Editing a minibinder against ribosomal protein L35Ae

The target is 50S ribosomal protein L35Ae from a Nitrososphaeria archaeon.

Target sequence: MAWLIGYVLSERFKRSGRSKKKKDYILDFPGVNDKETASLLVGREIEYRDNFVRVEGKIVRTHGVRGRVRARFTKPLPGGFWKGKVYLRVDKPVLEVAKYVEGSYQTV

Starting binder: QESEEEKIKRLAWLIIDILEDVIDGDEEFDEEKYADEVDYIFYMLARAARNGDKEGLLEALNKLRSFAPKAYRKLIKALQ

The two are predicted to dock like this:
Amino acid sequence: MAWLIGYVLSERFKRSGRSKKKKDYILDFPGVNDKETASLLVGREIEYRDNFVRVEGKIVRTHGVRGRVRARFTKPLPGGFWKGKVYLRVDKPVLEVAKYVEGSYQTV
Amino acid sequence: QESEEEKIKRLAWLIIDILEDVIDGDEEFDEEKYADEVDYIFYMLARAARNGDKEGLLEALNKLRSFAPKAYRKLIKALQ
């Protein structure tokens, strides 16, 4: 069993530029570099971790064309979320399409 | 020239982009109330975009129409 490690890049404001809702976050998973590969991740469960908290979440949709995704977490991430990591359990479909990036995988 | 599968993939990607805008721009739509349904829609659209799954695409559209008819009408209008 392996985990793909990703990072929280930013909080998502709605595209129309009006809402300041902080429900969604933009994530980057090294090795997931186009929208087709990112689409495989939609619906998968994730966990944000840092030295103080673990917060469960889910990838809810793709974001843009470079392989980023939008995620929703069960509670807001702490300030300093750029210092934490996001863990995604990988399976054969993900392993077959994501590019290998050293340091982006963690075995159980 | 372009297969039906490729057309379905292209259409699914277009729908994903339009629908994101439609839902984000609809002040009256309670996305929190329908979060599970919206998540399911984008899940099915993502599968259709990857696999050219026509039946999955149609299922997603039918489900959207059932709980979010205003968003559905906006989507259809934008696709014209």

Every structure and outcome here is a computer's prediction, and none is a laboratory measurement.

Trial 1 makes W13→L in the binder's first helix. The starting design, our first parent, has no reliable placement on the target, so W13 has no known partners. Could this edit cost the binder some grip?

Prediction: Yes, the grip loosens. The variant has no reliable placement either, leaving no contacts to explain why.

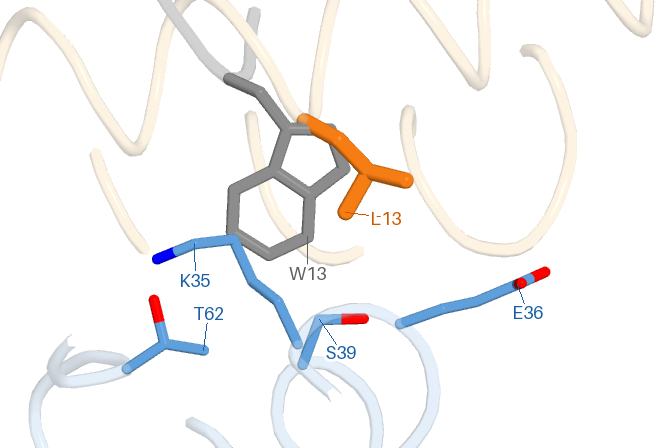
W13→L near target K35, E36, S39 and T62, with the old side chain gray, the new one orange and target residues blue. In every panel, a dashed line is a polar contact in that particular model; some don't hold up in repeat predictions, and the text doesn't count them.

Trial 2 makes D24→S + D26→Y, in the first helix and the following loop, where contacts are likewise unknown. With only these differences, would binding remain the same?

Prediction: No, it would decrease. Two negative charges go, but without a trustworthy complex we cannot blame either edit.

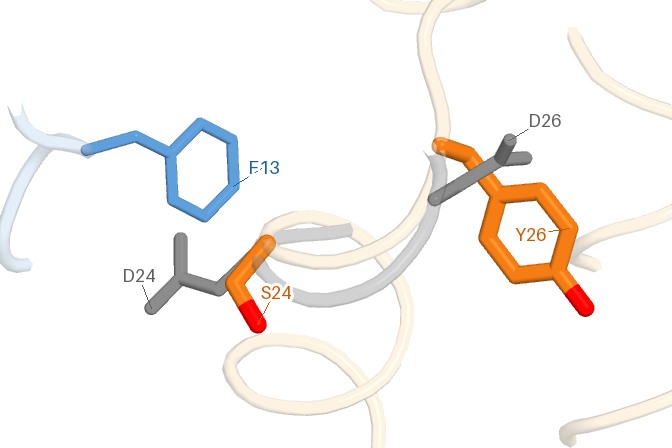
D24→S + D26→Y near target F13, with the old binder laid onto the new pose.

Trial 3 makes W13→L + A35→M, one edit in each of the first two helices, neither at a site with established contacts. What should we expect?

Prediction: Likely improved binding, and this becomes the parent. A credible complex appears, with L13 against target K35 and E36, and M35 against target R72. These greasy side chains may suit the hydrocarbon stems of the charged residues. Since W13→L alone did worse, methionine seems to matter, by itself or together with leucine.

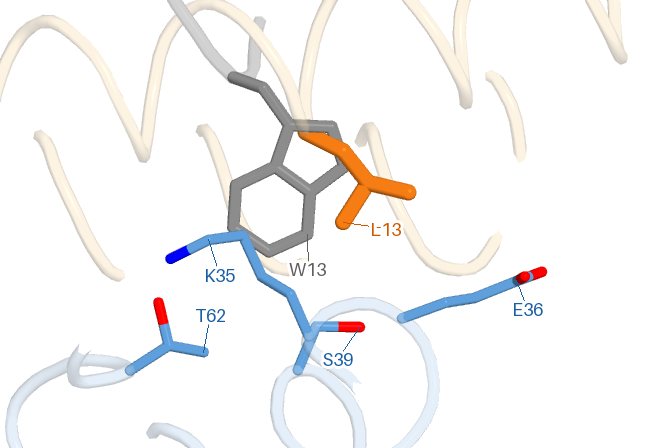
W13→L near target K35, E36, S39 and T62.

Trial 4 makes E20→D in the first helix. E20 forms a salt bridge with target K35 and hydrogen bonds to target T62 and the backbone of G64. Is the variant worth synthesizing for tighter binding?

Prediction: No, it probably binds far worse, and its placement becomes uncertain. Aspartate keeps the charge but is one carbon shorter, so reach appears to matter.

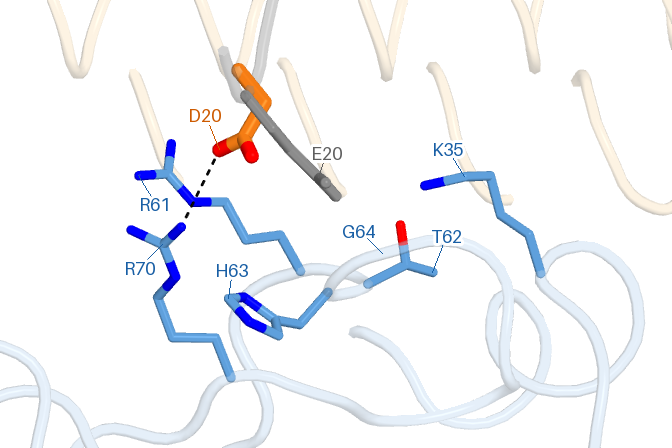
E20→D near target K35, T62 and G64.

Trial 5 makes A46→L in the second helix, where alanine rests against target V42. Would binding suffer?

Prediction: Yes, severely. No dependable complex remains. The helix probably lies too close to the target here to admit a larger side chain.

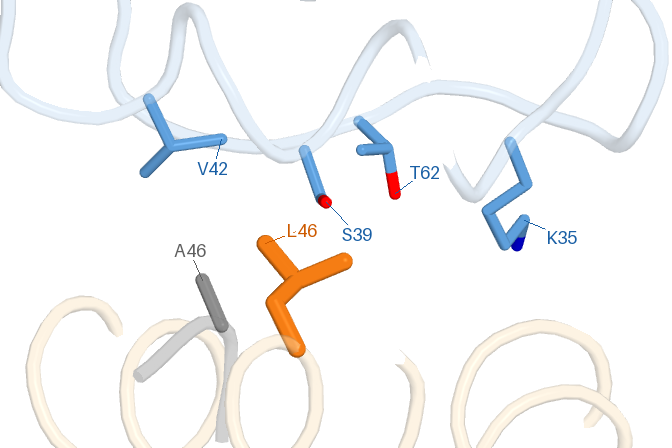
A46→L near target S39 and V42.

Trial 6 makes E20→L, replacing the glutamate that links target K35, T62 and G64. Is this an improvement or a liability?

Prediction: A major liability, with no clear binding position. Leucine can form neither a salt bridge nor side-chain hydrogen bonds, which this polar site seems to need.

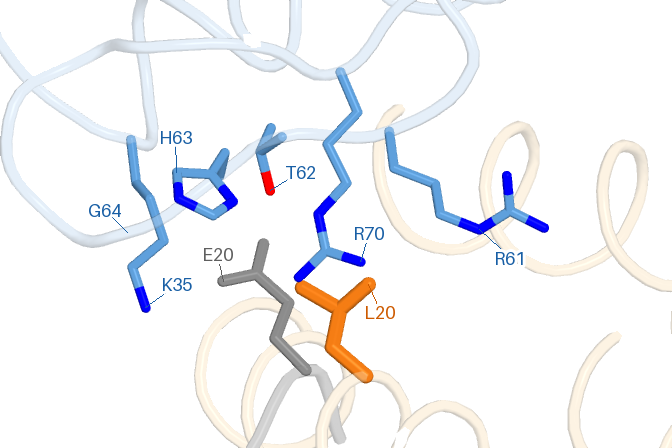
E20→L near target K35, T62 and G64.

Trial 7 makes E20→K, reversing the charge beside target K35, T62 and G64. Could that weaken the hold?

Prediction: Yes, greatly, and the docking becomes unreliable. Lysine would likely repel target K35, and it cannot accept hydrogen bonds as glutamate does.

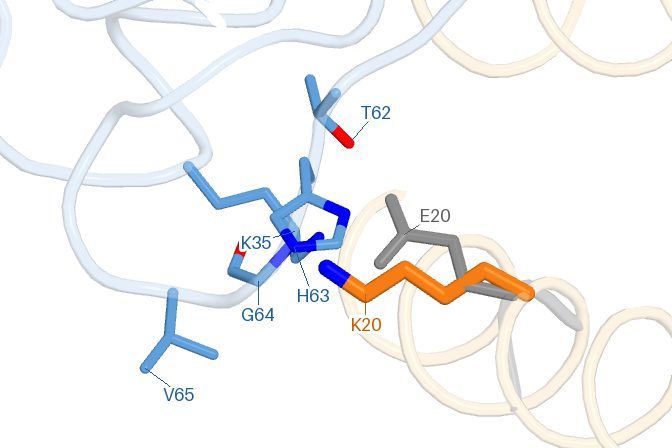
E20→K near target K35, T62 and G64, with the variant laid onto the parent's pose.

Trial 8 makes Y43→Q + A46→F in the second helix. Y43 lies against target G43, and A46 against target V42. Would binding stay the same?

Prediction: No, it would fall sharply, leaving no convincing complex. Phenylalanine may crowd the site, as leucine seemed to, but losing the flat tyrosine ring over glycine could also contribute.

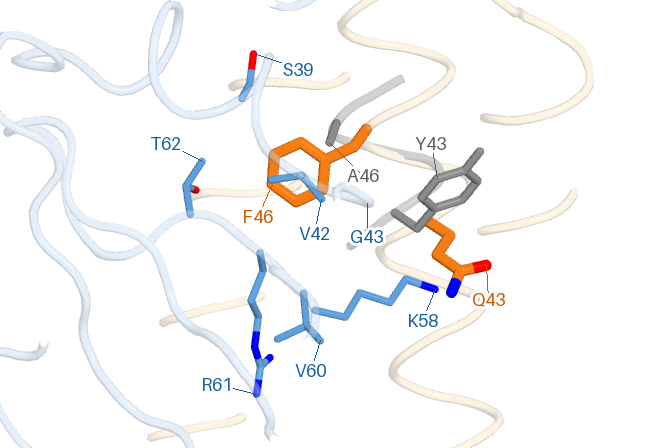
Y43→Q + A46→F near target V42 and G43.

Trial 9 makes F42→V + R50→Y in the second helix. F42 leans on target R61, while R50 touches target S39 and L40 and hydrogen bonds to the S39 backbone. How should this compare with the parent?

Prediction: Likely much impaired, with no settled placement. Valine covers less of an arginine than phenylalanine can, and tyrosine may miss the backbone bond. The two effects cannot be separated.

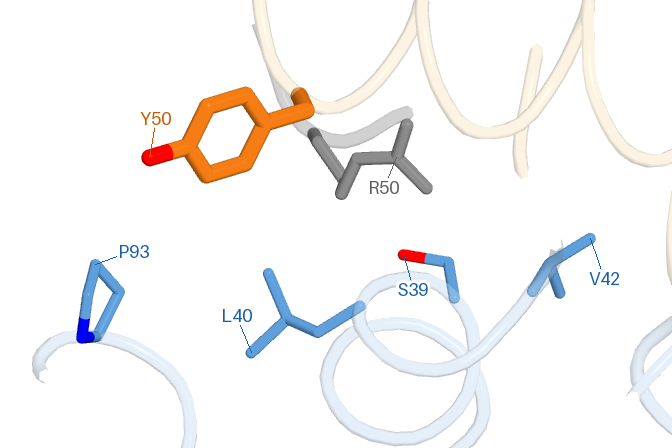
R50→Y near target S39 and L40, with the variant laid onto the parent's pose.

Trial 10 makes D24→N + Y43→K. Binder D24 has a salt bridge to target R70 and a backbone hydrogen bond to target R15, and Y43 covers target G43. Would this be worth making?

Prediction: No, it probably binds far worse, and the complex is in doubt. Both edits make the binder more positive, plausibly a poor match for a surface rich in arginine and lysine.

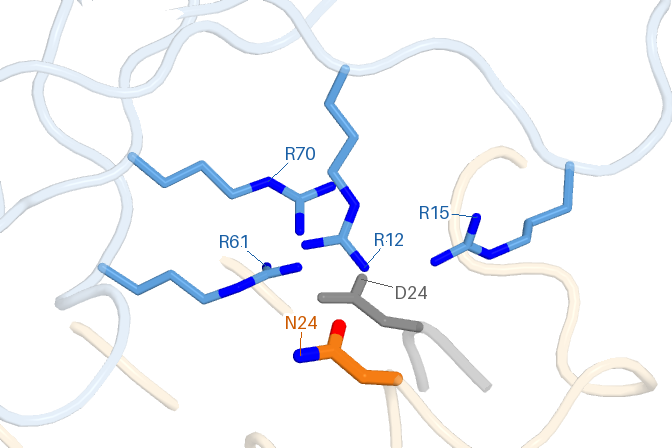
D24→N near target R12, R15 and R70.

Trial 11 makes R50→K, keeping a positive charge where arginine meets target L40 and bonds to the backbone of S39. Would binding be harmed?

Prediction: Yes, badly, with no reliable pose left. Charge alone is evidently insufficient, and the placement of hydrogen-bonding groups may count for more.

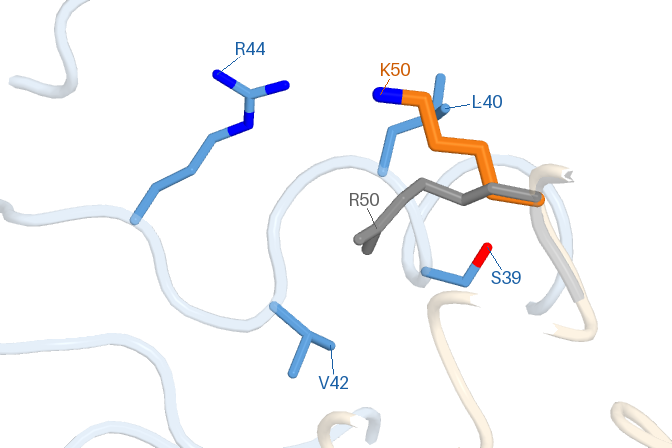
R50→K near target S39 and L40, with the variant laid onto the parent's pose.

Trial 12 makes D24→Y, replacing the binder aspartate that engages target R70 and R15. Does it help or hurt?

Prediction: It hurts greatly, and the binder has no definite position. Tyrosine removes the acid and adds bulk, either of which could upset the fit among these arginines.

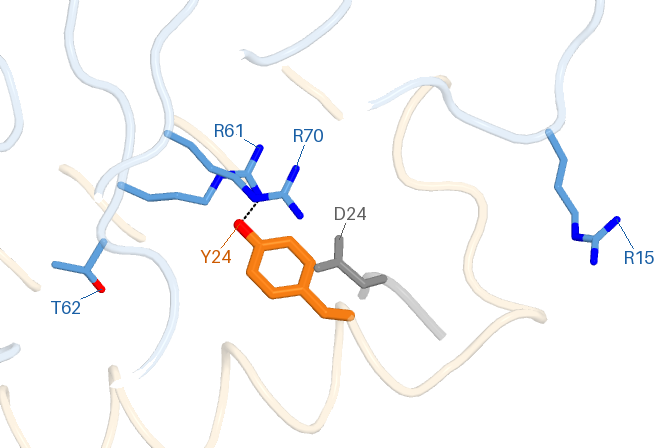
D24→Y near target R15 and R70.

Trial 13 makes E20→Y, again at the contact with target K35, T62 and G64. Could the binder lose some grip?

Prediction: Yes, a great deal, along with any dependable placement. A hydroxyl on a large ring seems no substitute for an acid of the right length.

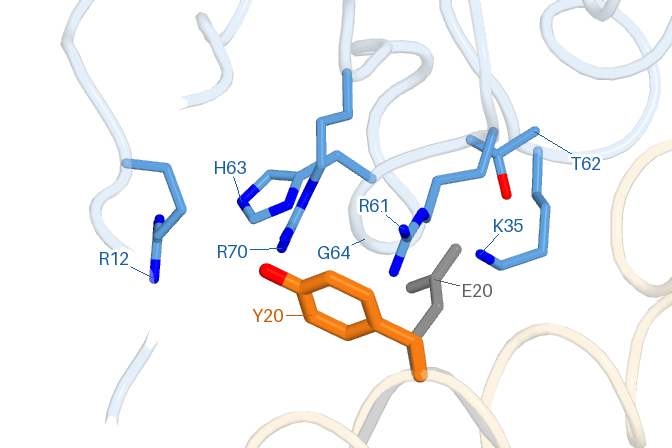
E20→Y near target K35, T62 and G64, with the variant laid onto the parent's pose.

Trial 14 makes L13→M, where leucine nestles against target K35 and E36. Would binding be unchanged?

Prediction: No, it would drop steeply, and the pose becomes doubtful. Both residues are hydrophobic, so leucine's compact, branched shape may be what fits.

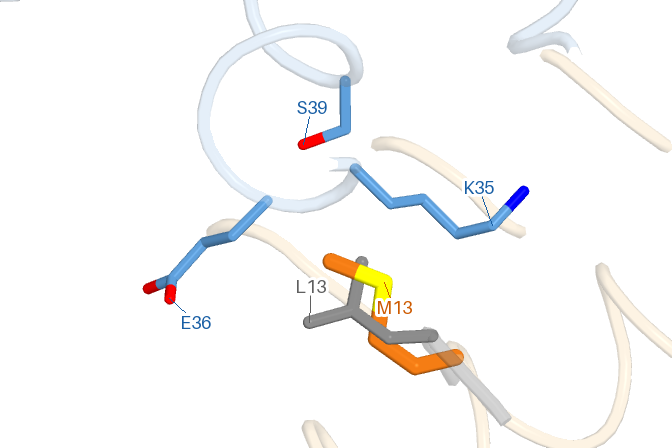
L13→M near target K35 and E36.

Trial 15 makes V38→I in the second helix, where valine only grazes target R61. What outcome should we expect?

Prediction: Likely impaired binding. Isoleucine still just brushes R61. Elsewhere, binder E31 gains a salt bridge to target K14, and binder D24 loses its backbone bond to target R15. This exchange does not clearly explain the decline.

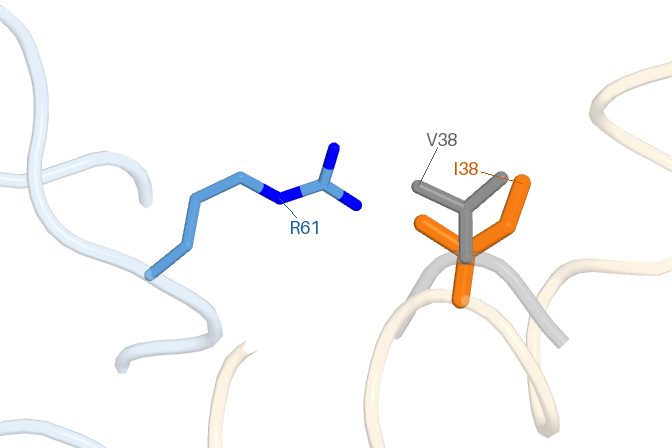
V38→I near target R61.

Trial 16 makes E31→K + R50→M in the second helix. E31 touches target K14 and forms a salt bridge with target R61, though it lies near the like-charged target D24. R50 contacts target S39 and L40. Is this pair worth synthesizing?

Prediction: No, it probably binds far worse, with no credible docking. Lysine would face two positive neighbors, and methionine cannot donate the bond to the S39 backbone. Either could be responsible.

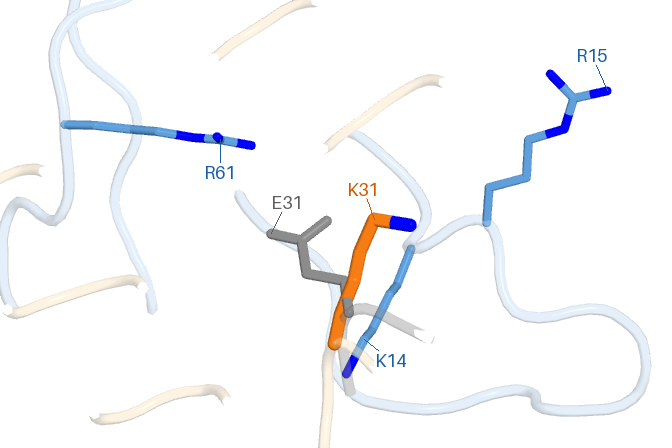
E31→K near target K14, R15 and R61.

Trial 17 makes D17→G in the first helix, where aspartate presses against target K35. Would binding suffer?

Prediction: No, it would improve, and this becomes the parent. Glycine hardly touches K35, while binder D30 gains a hydrogen bond to target S16. The aspartate made no salt bridge, so removing it may cost little and let the binder settle differently.

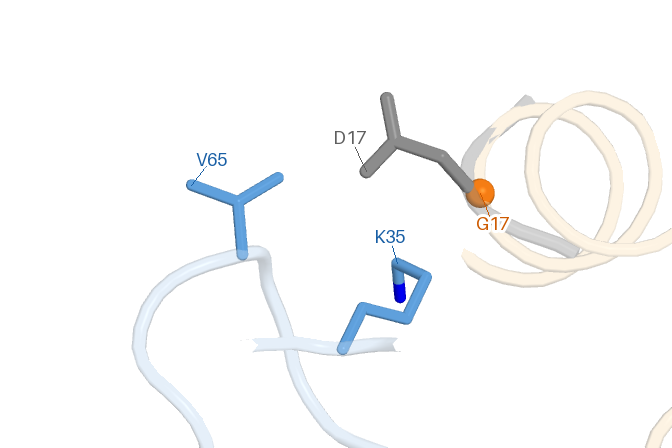
D17→G near target K35 and V65.

Trial 18 makes R47→Q in the second helix, at a residue with no persistent target contact. Is it an asset or a liability?

Prediction: A liability. Glutamine makes no lasting contact either, but binder R50 loses its bond to the backbone of target S39. R47 may help position that residue, one helical turn away.

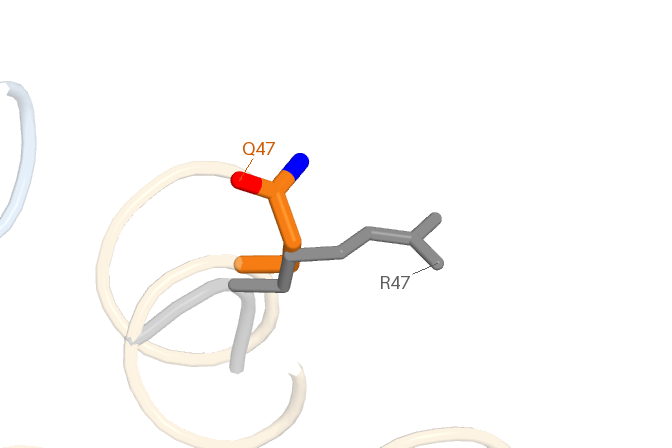
R47→Q, with no target residue close enough to be drawn.

Trial 19 makes R50→N, where arginine touches target L40 and bonds to the backbone of target S39. Could this loosen the grip?

Prediction: No, the grip tightens, and the edit is kept. Asparagine preserves both contacts and adds another hydrogen bond to S39. Its short amide can both donate and accept, which may suit serine better than the other residues tried here. That apparently outweighs losing the bonds from binder D24 to target R15 and binder D30 to target S16.

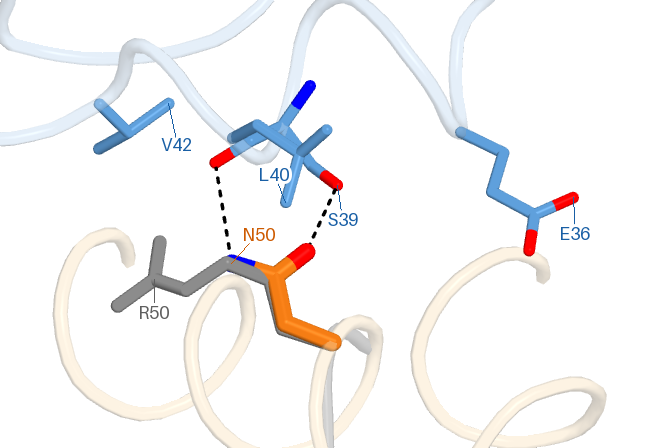
R50→N near target S39 and L40.

The best design carries W13→L + D17→G + A35→M + R50→N. It is predicted to bind far better than the start, with a confidently modelled interface.

Final binder: QESEEEKIKRLALLIIGILEDVIDGDEEFDEEKYMDEVDYIFYMLARAANNGDKEGLLEALNKLRSFAPKAYRKLIKALQ

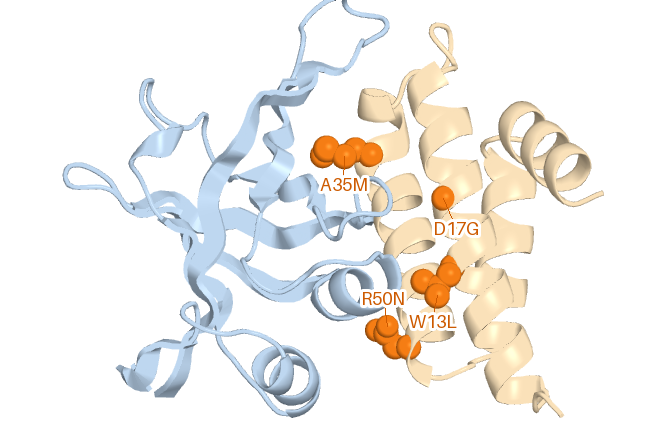
The final complex, with the target pale blue, the binder pale orange and side chains that differ from the start as orange spheres.

What, then, does this target want? The predictions favor well-placed acids facing its positive residues. Binder E20 bridges to target K35 and bonds to T62 and G64, and no replacement tried there was tolerated. Binder D24 pairs with target R12 and R70, and binder E31 with target R61 and R70. Binder E32 and D39, never edited, add salt bridges to target K22 and to target K58 and R72, respectively.

Around those charges, the predictions favor close packing: binder L13 on target K35 and E36, and binder M35 on target R72. The binder's F42 and Y43 rings cover target R61 and G43, though each was changed only alongside another edit. Small residues suit binder positions 17 and 46, and asparagine suits position 50, opposite target S39.

The predictions argue against shortening E20, removing the acids at binder positions 20 and 24, adding bulk at 46, or assuming that a similar residue will serve at 13, 38 or 50. Even binder R47, with no steady contact of its own, appears worth keeping.